# Designing an antibody Fv against a helix-hairpin-helix protein

The target is a helix-hairpin-helix domain-containing protein from *Mammaliicoccus sciuri*.

Target sequence: MPSVNTNQSTNDKVEVNINTGDKSEIEKLPGIGPSKADAILHYRETNGEFKTVDDLKKVKGFGDKTVESLKDFIVLN

Starting Fv, numbered sequentially along each chain: VH: QVQLQQPGAELVKPGASVKMSCKASGYTFTSSYITWVKQRPGQGLEWIGDIAPKYGVTNYNEKFKSKATLTVDTSSSTAYMQLRSLTSEDSAVYYCARMDGDDEYEVQYMDYWGQGTSVTVSS VL: DIVLTQSPVSLAVSLGQRATISCRASESLDDGGYSLLYWYQQKPGQAPKLLIYRASTLQSGIPARFSGSGSRTDFTLTIHPVEADDVATYYCQQTYSFVITFGGGTKLEIK

Predicted starting complex, target first:
Amino acid sequence: MPSVNTNQSTNDKVEVNINTGDKSEIEKLPGIGPSKADAILHYRETNGEFKTVDDLKKVKGFGDKTVESLKDFIVLN
Amino acid sequence: QVQLQQPGAELVKPGASVKMSCKASGYTFTSSYITWVKQRPGQGLEWIGDIAPKYGVTNYNEKFKSKATLTVDTSSSTAYMQLRSLTSEDSAVYYCARMDGDDEYEVQYMDYWGQGTSVTVSS
Amino acid sequence: DIVLTQSPVSLAVSLGQRATISCRASESLDDGGYSLLYWYQQKPGQAPKLLIYRASTLQSGIPARFSGSGSRTDFTLTIHPVEADDVATYYCQQTYSFVITFGGGTKLEIK
């Protein structure tokens, strides 16, 4: 990728790749504790990679509100 | 007001299959998971799995993955569980329950239960 | 799988007294600011009924003599004062893990 994270000098922006991140990386998402992180990992293992952020709505315990709150913090591949 | 209606009893032969219903009313069927729980006579409760009616996505306890198949019919607000290859170990009461989360938390708990379907496997 | 161990297996309590039921989890159930532990009452011949969610929040329509407390691995359901209508088996349950599990149950009787 030509862009570099150093241009994120605005700081503490969290960007989590839910297709490659491990449990501790996924737990960096706001409001995401160990239980919800495991749910993401379980879905990924059984269903393959997330194709869109909205695919999180298919993960147990992730509704419209939760997914909308996370969109700005998630990257995919 | 929320109700989950289940048939009361099923008598089945070993080796057969049974498909039981859980008809929901009093809420938006596609807004909550339906979960299934087994209780053998005089014993505790065992989670079988759940299904998200909106997406048809299922989550199974690995112990039951080869035994149970969960489906829904959203047009009739009905969830189904099929149990296959029945043995005496499958004789139990099977409950469906609405697995809900608060708007604020999306935490999963079983706030409304059906009355249970008593399955008896006998030759 | 997370094992939930309830104690005692059964207890007999006089009317008007306090019943205390323990649930211990094999690992912490805390997720964010909440403990993902729930209490159910099951009377003979009936489906379970939700009493307490998130360890300590009383479900709507449940009498205030039921209360829950605890965090992490140790949780308590308290019934005070005990009434005749409370004869039932009580189960704890967790949703912290993908596999939902229940405690083995605690039978409450009136002595």

All structures and binding effects here are computed rather than measured, so they may be mistaken.

## Round 1: VH G101F and VL T95D/Y96F

Problem: VH G101 has no lasting target contact, VL T95 grazes target S35, and VL Y96 rests on target P34. How do these mutations compare with the start?

Solution: Predicted affinity is higher, and this design becomes the incumbent. In a shifted pose, VH F101 lies against target G61 and G63. VL F96 keeps its contact, adds target S35 and hydrogen-bonds to it through its own backbone, while VL D95 remains marginal. Glycines leave backbone exposed, which plausibly suits a flat ring, but no mutation can be credited alone.

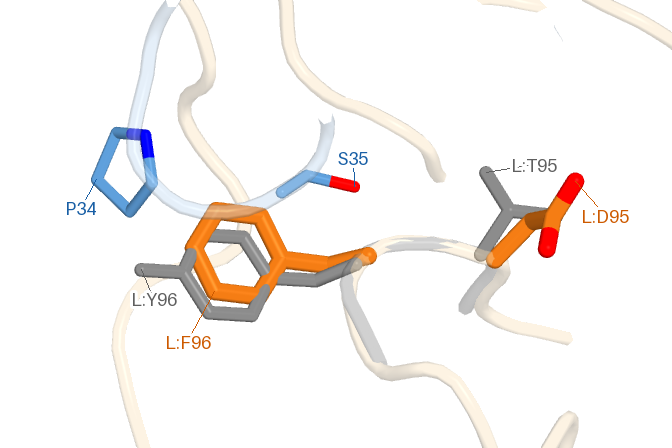
VL T95D/Y96F by target P34 and S35, with old side chains gray, new ones orange and target residues blue. Here and below, any dashes link polar atoms that lie close in one sampled model; a bond that most other predictions lack is treated as absent in the text.

## Round 2: VH Y33S/E104L and VL D95S

Problem: VH Y33 lies against target K60 and hydrogen-bonds to the target backbone at K58 and K60. VH E104 brushes target K65, and VL D95 brushes target S35. What follows from replacing them?

Solution: The variant has lower predicted affinity and is dropped. Neither new VH residue holds a contact, while VL S95 stays marginal. Losing the tyrosine's hold on target K60 is a likely cause.

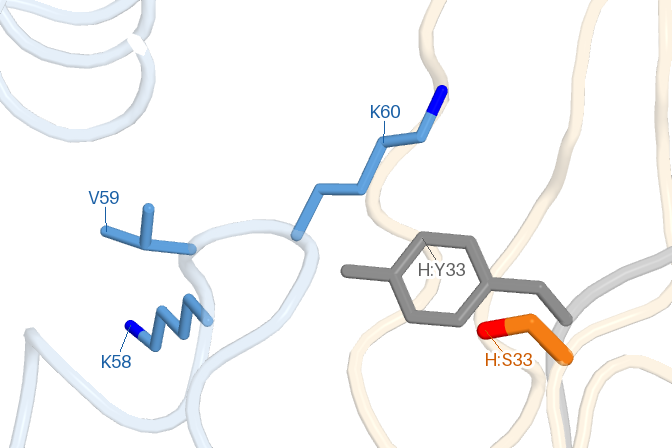
VH Y33S with target K58, V59 and K60.

## Round 3: VL T57N

Problem: VL T57, in CDR-L2, makes no stable target contact. What does asparagine do here?

Solution: Predicted affinity is about the same, so the incumbent stays. VL N57 does not engage the target either. VH Y33 loses its hydrogen bond to the backbone of target K58, suggesting that this bond matters little.

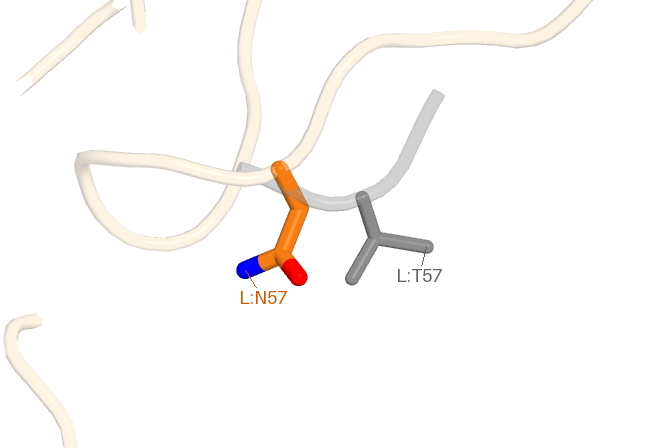
VL T57N, with no target residue near enough to draw.

## Round 4: VH D50F/F101M and VL F96L

Problem: VH D50 forms a salt bridge with target K60, VH F101 covers target G61 and G63, and VL F96 meets target P34 and S35. How does the variant fare?

Solution: Much lower predicted affinity rules it out. The Fv sits differently, with VH F50 disengaged, VH M101 grazing target G31 and VL L96 against target K65. Removing the lysine's charge partner along with both original rings probably undoes the earlier fit.

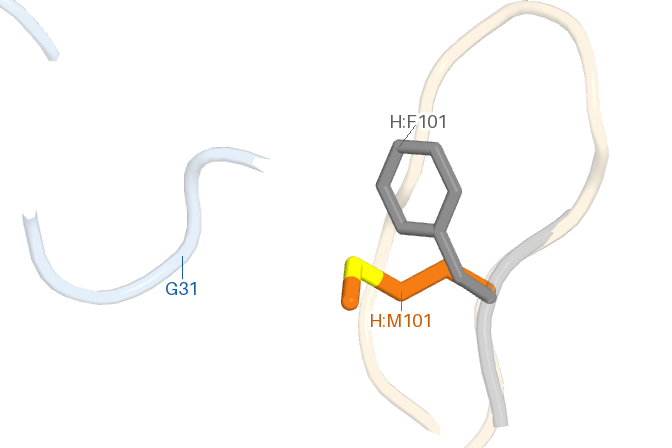
VH F101M by target G31, with the old binder superimposed on the new pose.

## Round 5: VH Y33R and VL F96N/F98S

Problem: VH Y33 holds target K60, VL F96 covers target P34 and S35, and VL F98 leans on target H42. What happens with polar replacements?

Solution: Predicted affinity is far lower, and the incumbent stands. VH R33 still touches target K60 but no longer bonds to its backbone. VL N96 and S98 only skim target S35 and D38, respectively. New hydrogen bonds elsewhere apparently cannot replace the aromatic packing.

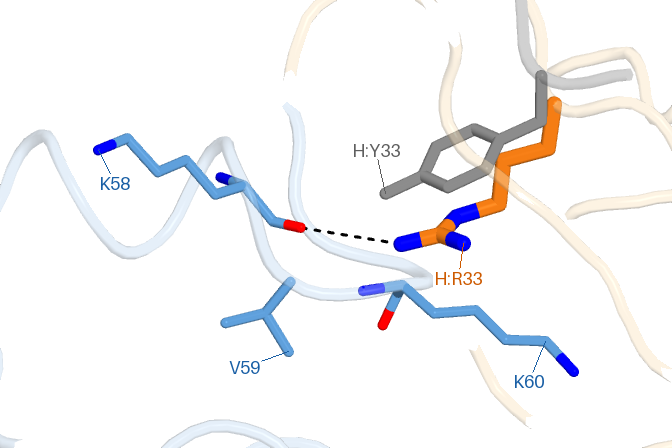
VH Y33R with target K58, V59 and K60.

## Round 6: VH D50H

Problem: VH D50, in CDR-H2, sits against target K60 and pairs with its charge. What is the effect of histidine?

Solution: This mutation alone leaves predicted affinity much lower, so aspartate stays. No reliable pose emerges from which to read contacts. Histidine is bulkier and lacks the negative charge, which points to the salt bridge as an anchor.

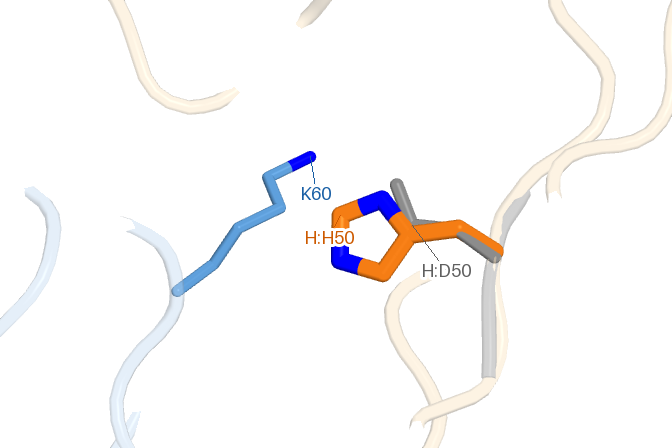
VH D50H by target K60, with the variant superimposed on the earlier pose.

## Round 7: VL G32I

Problem: VL G32, in CDR-L1, has no persistent target contact. What comes of adding a branched side chain?

Solution: The result is higher predicted affinity and a new incumbent. VL I32 nestles against the target loop at G31, I32 and G33. It probably helps by burying surface that glycine could not reach.

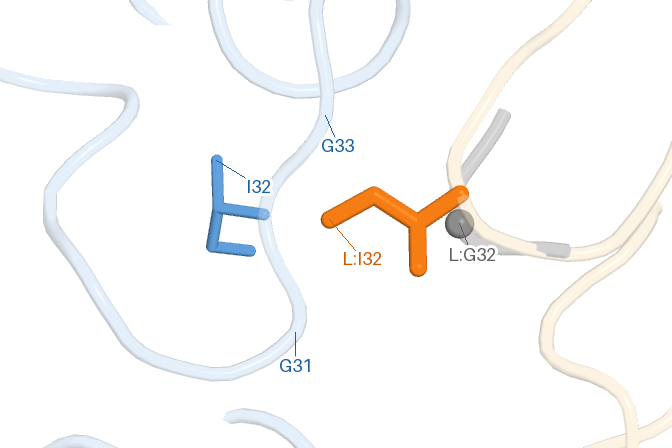
VL G32I with target G31, I32 and G33.

## Round 8: VH E106M and VL D31P/F98G

Problem: VH E106 hydrogen-bonds to target K36 and T66. VL D31 touches target G33 and S35, bonding to the latter's backbone, and VL F98 meets target H42. Where does predicted affinity go?

Solution: It is far lower, and the mutations are discarded. The variant cannot be placed reliably on the target. Lost hydrogen bonds, a proline-constrained loop and the missing ring could each contribute.

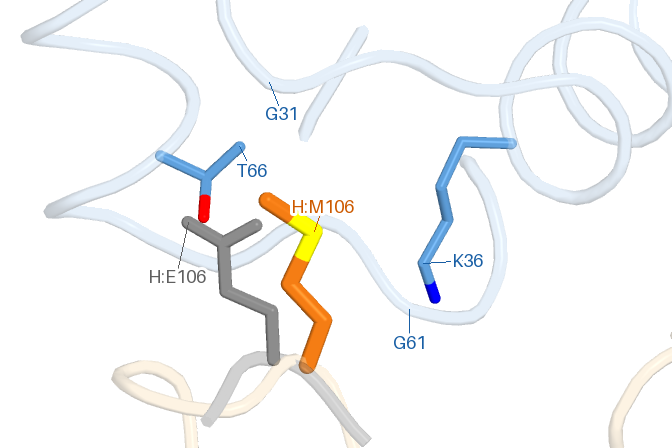
VH E106M with target G31, K36, G61 and T66.

## Round 9: VH Y55V and VL L36Y/F98L

Problem: VH Y55 spans target K57 and K58, VL L36 grazes target S35, and VL F98 rests on target H42. How does this combination compare?

Solution: The incumbent remains, as predicted affinity is much lower. VH V55 reaches only target K58, VL Y36 stays marginal, and VL L98 touches target A39 and H42. Smaller aliphatic side chains may substitute poorly for the rings, though the mixed gains and losses in contacts do not explain so large a drop.

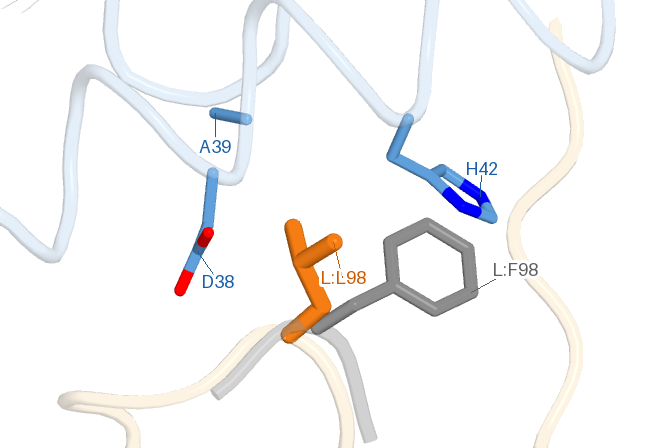
VL F98L with target D38, A39 and H42.

## Round 10: VH Y33K

Problem: VH Y33, in CDR-H1, lies along target K60 and bonds to its backbone. What does lysine do in its place?

Solution: Predicted affinity comes out far lower, so tyrosine is kept. VH K33 hardly reaches target K60, whose salt bridge switches from VH D50 to VL D95. Trading the ring for a positive charge probably both unseats and repels the target lysine.

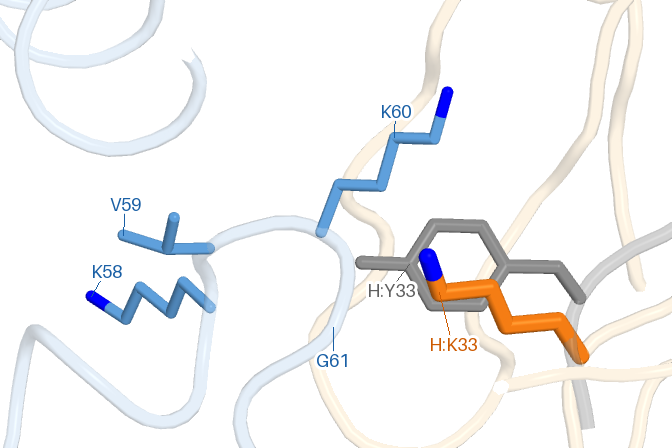
VH Y33K with target K58, V59, K60 and G61.

## Round 11: VH S31D

Problem: VH S31, in CDR-H1, has no lasting target contact. What difference does a negative charge make?

Solution: With predicted affinity essentially unchanged, the incumbent is retained. VH D31 finds no partner, suggesting that an acid must be well placed to help, even against a lysine-rich site.

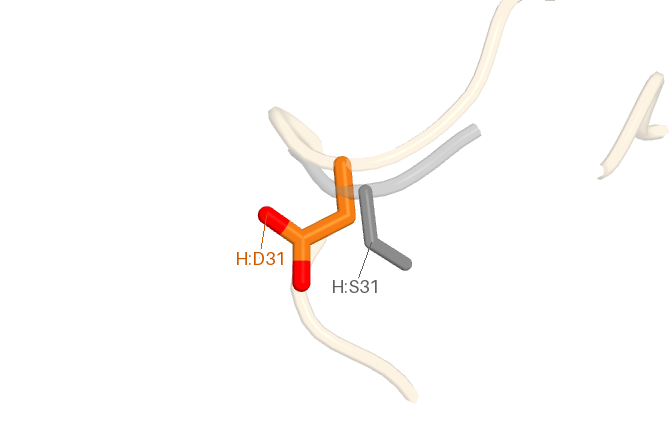
VH S31D, with no target residue near enough to draw.

## Round 12: VH Y33S/N59D/D103N

Problem: VH Y33 holds target K60, VH N59 brushes that lysine, and VH D103 lies against target K65. What do these mutations yield?

Solution: They yield lower predicted affinity and are not kept. VH S33 loses contact, VH D59 remains marginal, and VH N103 only skims target K65. As in round 2, the missing tyrosine is a suspect, though removing the charge beside target K65 may also cost something.

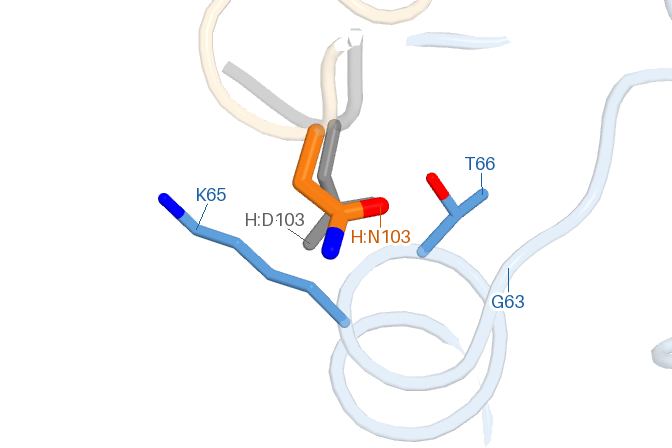
VH D103N with target G63, K65 and T66.

## Round 13: VH Y33R/Y55S/V57Y

Problem: VH Y33 contacts target K60, VH Y55 covers target K57 and K58, and VH V57 meets target K58. How does the new arrangement fare?

Solution: Its predicted affinity is much lower, leaving the incumbent in place. VH Y57 reaches target Y43, N47 and K58, hydrogen-bonding to the asparagine. However, VH S55 disengages, VH R33 only grazes target K57 and K58, and VH D50 loses its salt bridge. The disruption around target K60 seems to outweigh the added contacts.

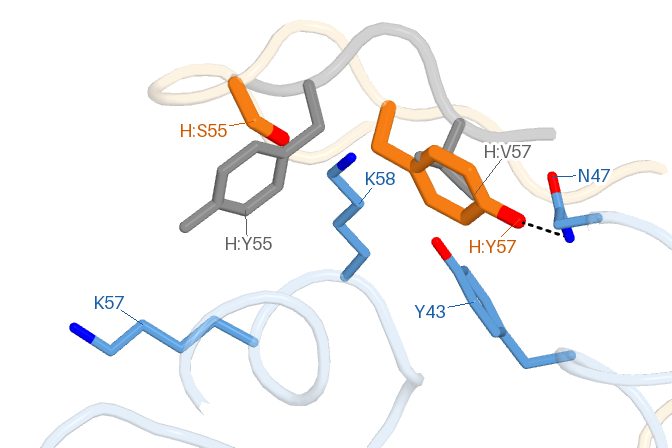
VH Y55S/V57Y with target Y43, N47, K57 and K58.

## Round 14: VH Y33H/D103G and VL I100M

Problem: VH Y33 lies against target K60, VH D103 meets target K65, and VL I100 brushes target K60. What is the outcome?

Solution: Far lower predicted affinity means this variant is set aside. VH H33 and VL M100 make only glancing contact with target K60, as does VH G103 with target K65. VH Q108 also loses target K60. Histidine's smaller ring may be a poor substitute for tyrosine, although its effect is not isolated.

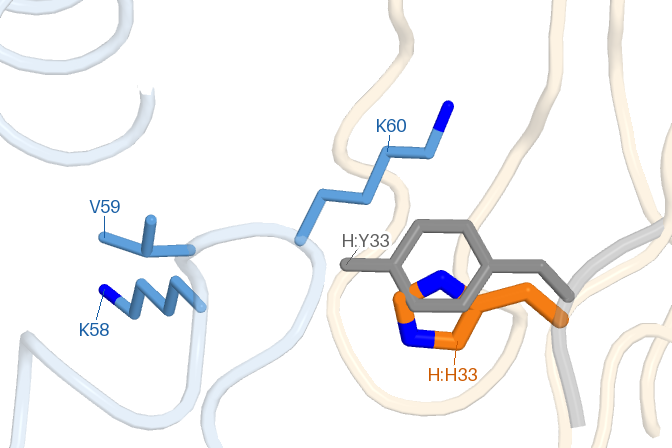
VH Y33H with target K58, V59 and K60.

## Round 15: VH A52N/M99D and VL D30L

Problem: VH A52 has no stable contact, VH M99 in CDR-H3 rests on target K60, and VL D30 grazes target P34. How does this set compare?

Solution: Predicted affinity is higher, and all three mutations are kept. VH D99 forms a salt bridge with target K60, while VH N52 and VL L30 only brush target K57 and P34, respectively. VH D103 gains a hydrogen bond to the backbone of target D64. Another acid beside target K60 is the likeliest explanation, but it was not tested alone.

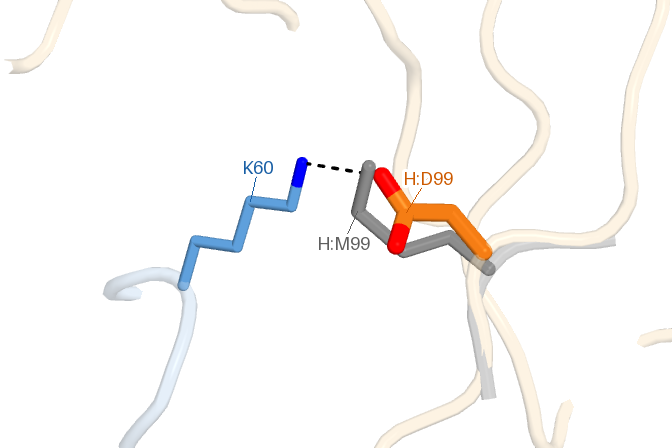
VH M99D with target K60.

## The final design

The round 15 design is the best overall, with far higher predicted affinity than the start and a confidently modelled interface. It carries VH A52N/M99D/G101F and VL D30L/G32I/T95D/Y96F.

Final sequence: VH: QVQLQQPGAELVKPGASVKMSCKASGYTFTSSYITWVKQRPGQGLEWIGDINPKYGVTNYNEKFKSKATLTVDTSSSTAYMQLRSLTSEDSAVYYCARDDFDDEYEVQYMDYWGQGTSVTVSS VL: DIVLTQSPVSLAVSLGQRATISCRASESLLDIGYSLLYWYQQKPGQAPKLLIYRASTLQSGIPARFSGSGSRTDFTLTIHPVEADDVATYYCQQDFSFVITFGGGTKLEIK

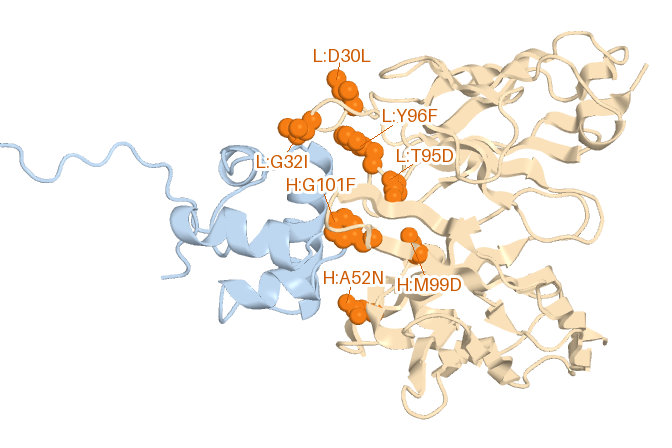
The final complex, with the target pale blue, the binder pale orange and side chains that differ from the start as orange spheres.

## What this target wants from a binder

The predictions favor surrounding target K60 with acids at VH 50 and 99 and a tyrosine at VH 33, supported by VH Q108. Nearby, acidic VH D103, E104 and E106 engage the target helix at D64, K65 and T66.

Elsewhere they favor aromatic or hydrophobic side chains: VH Y55 and V57 along target K57 and K58, VH F101 over target G61 and G63, VL I32 on target I32 and G33, VL F96 on target P34 and S35, and VL F98 against target H42. Of these, only VL I32 was tested alone.

The predictions argue against removing the acid at VH 50, putting a small or basic residue at VH 33, or trading away several interface rings together. Polar mutations that reach no target residue are expected to offer little.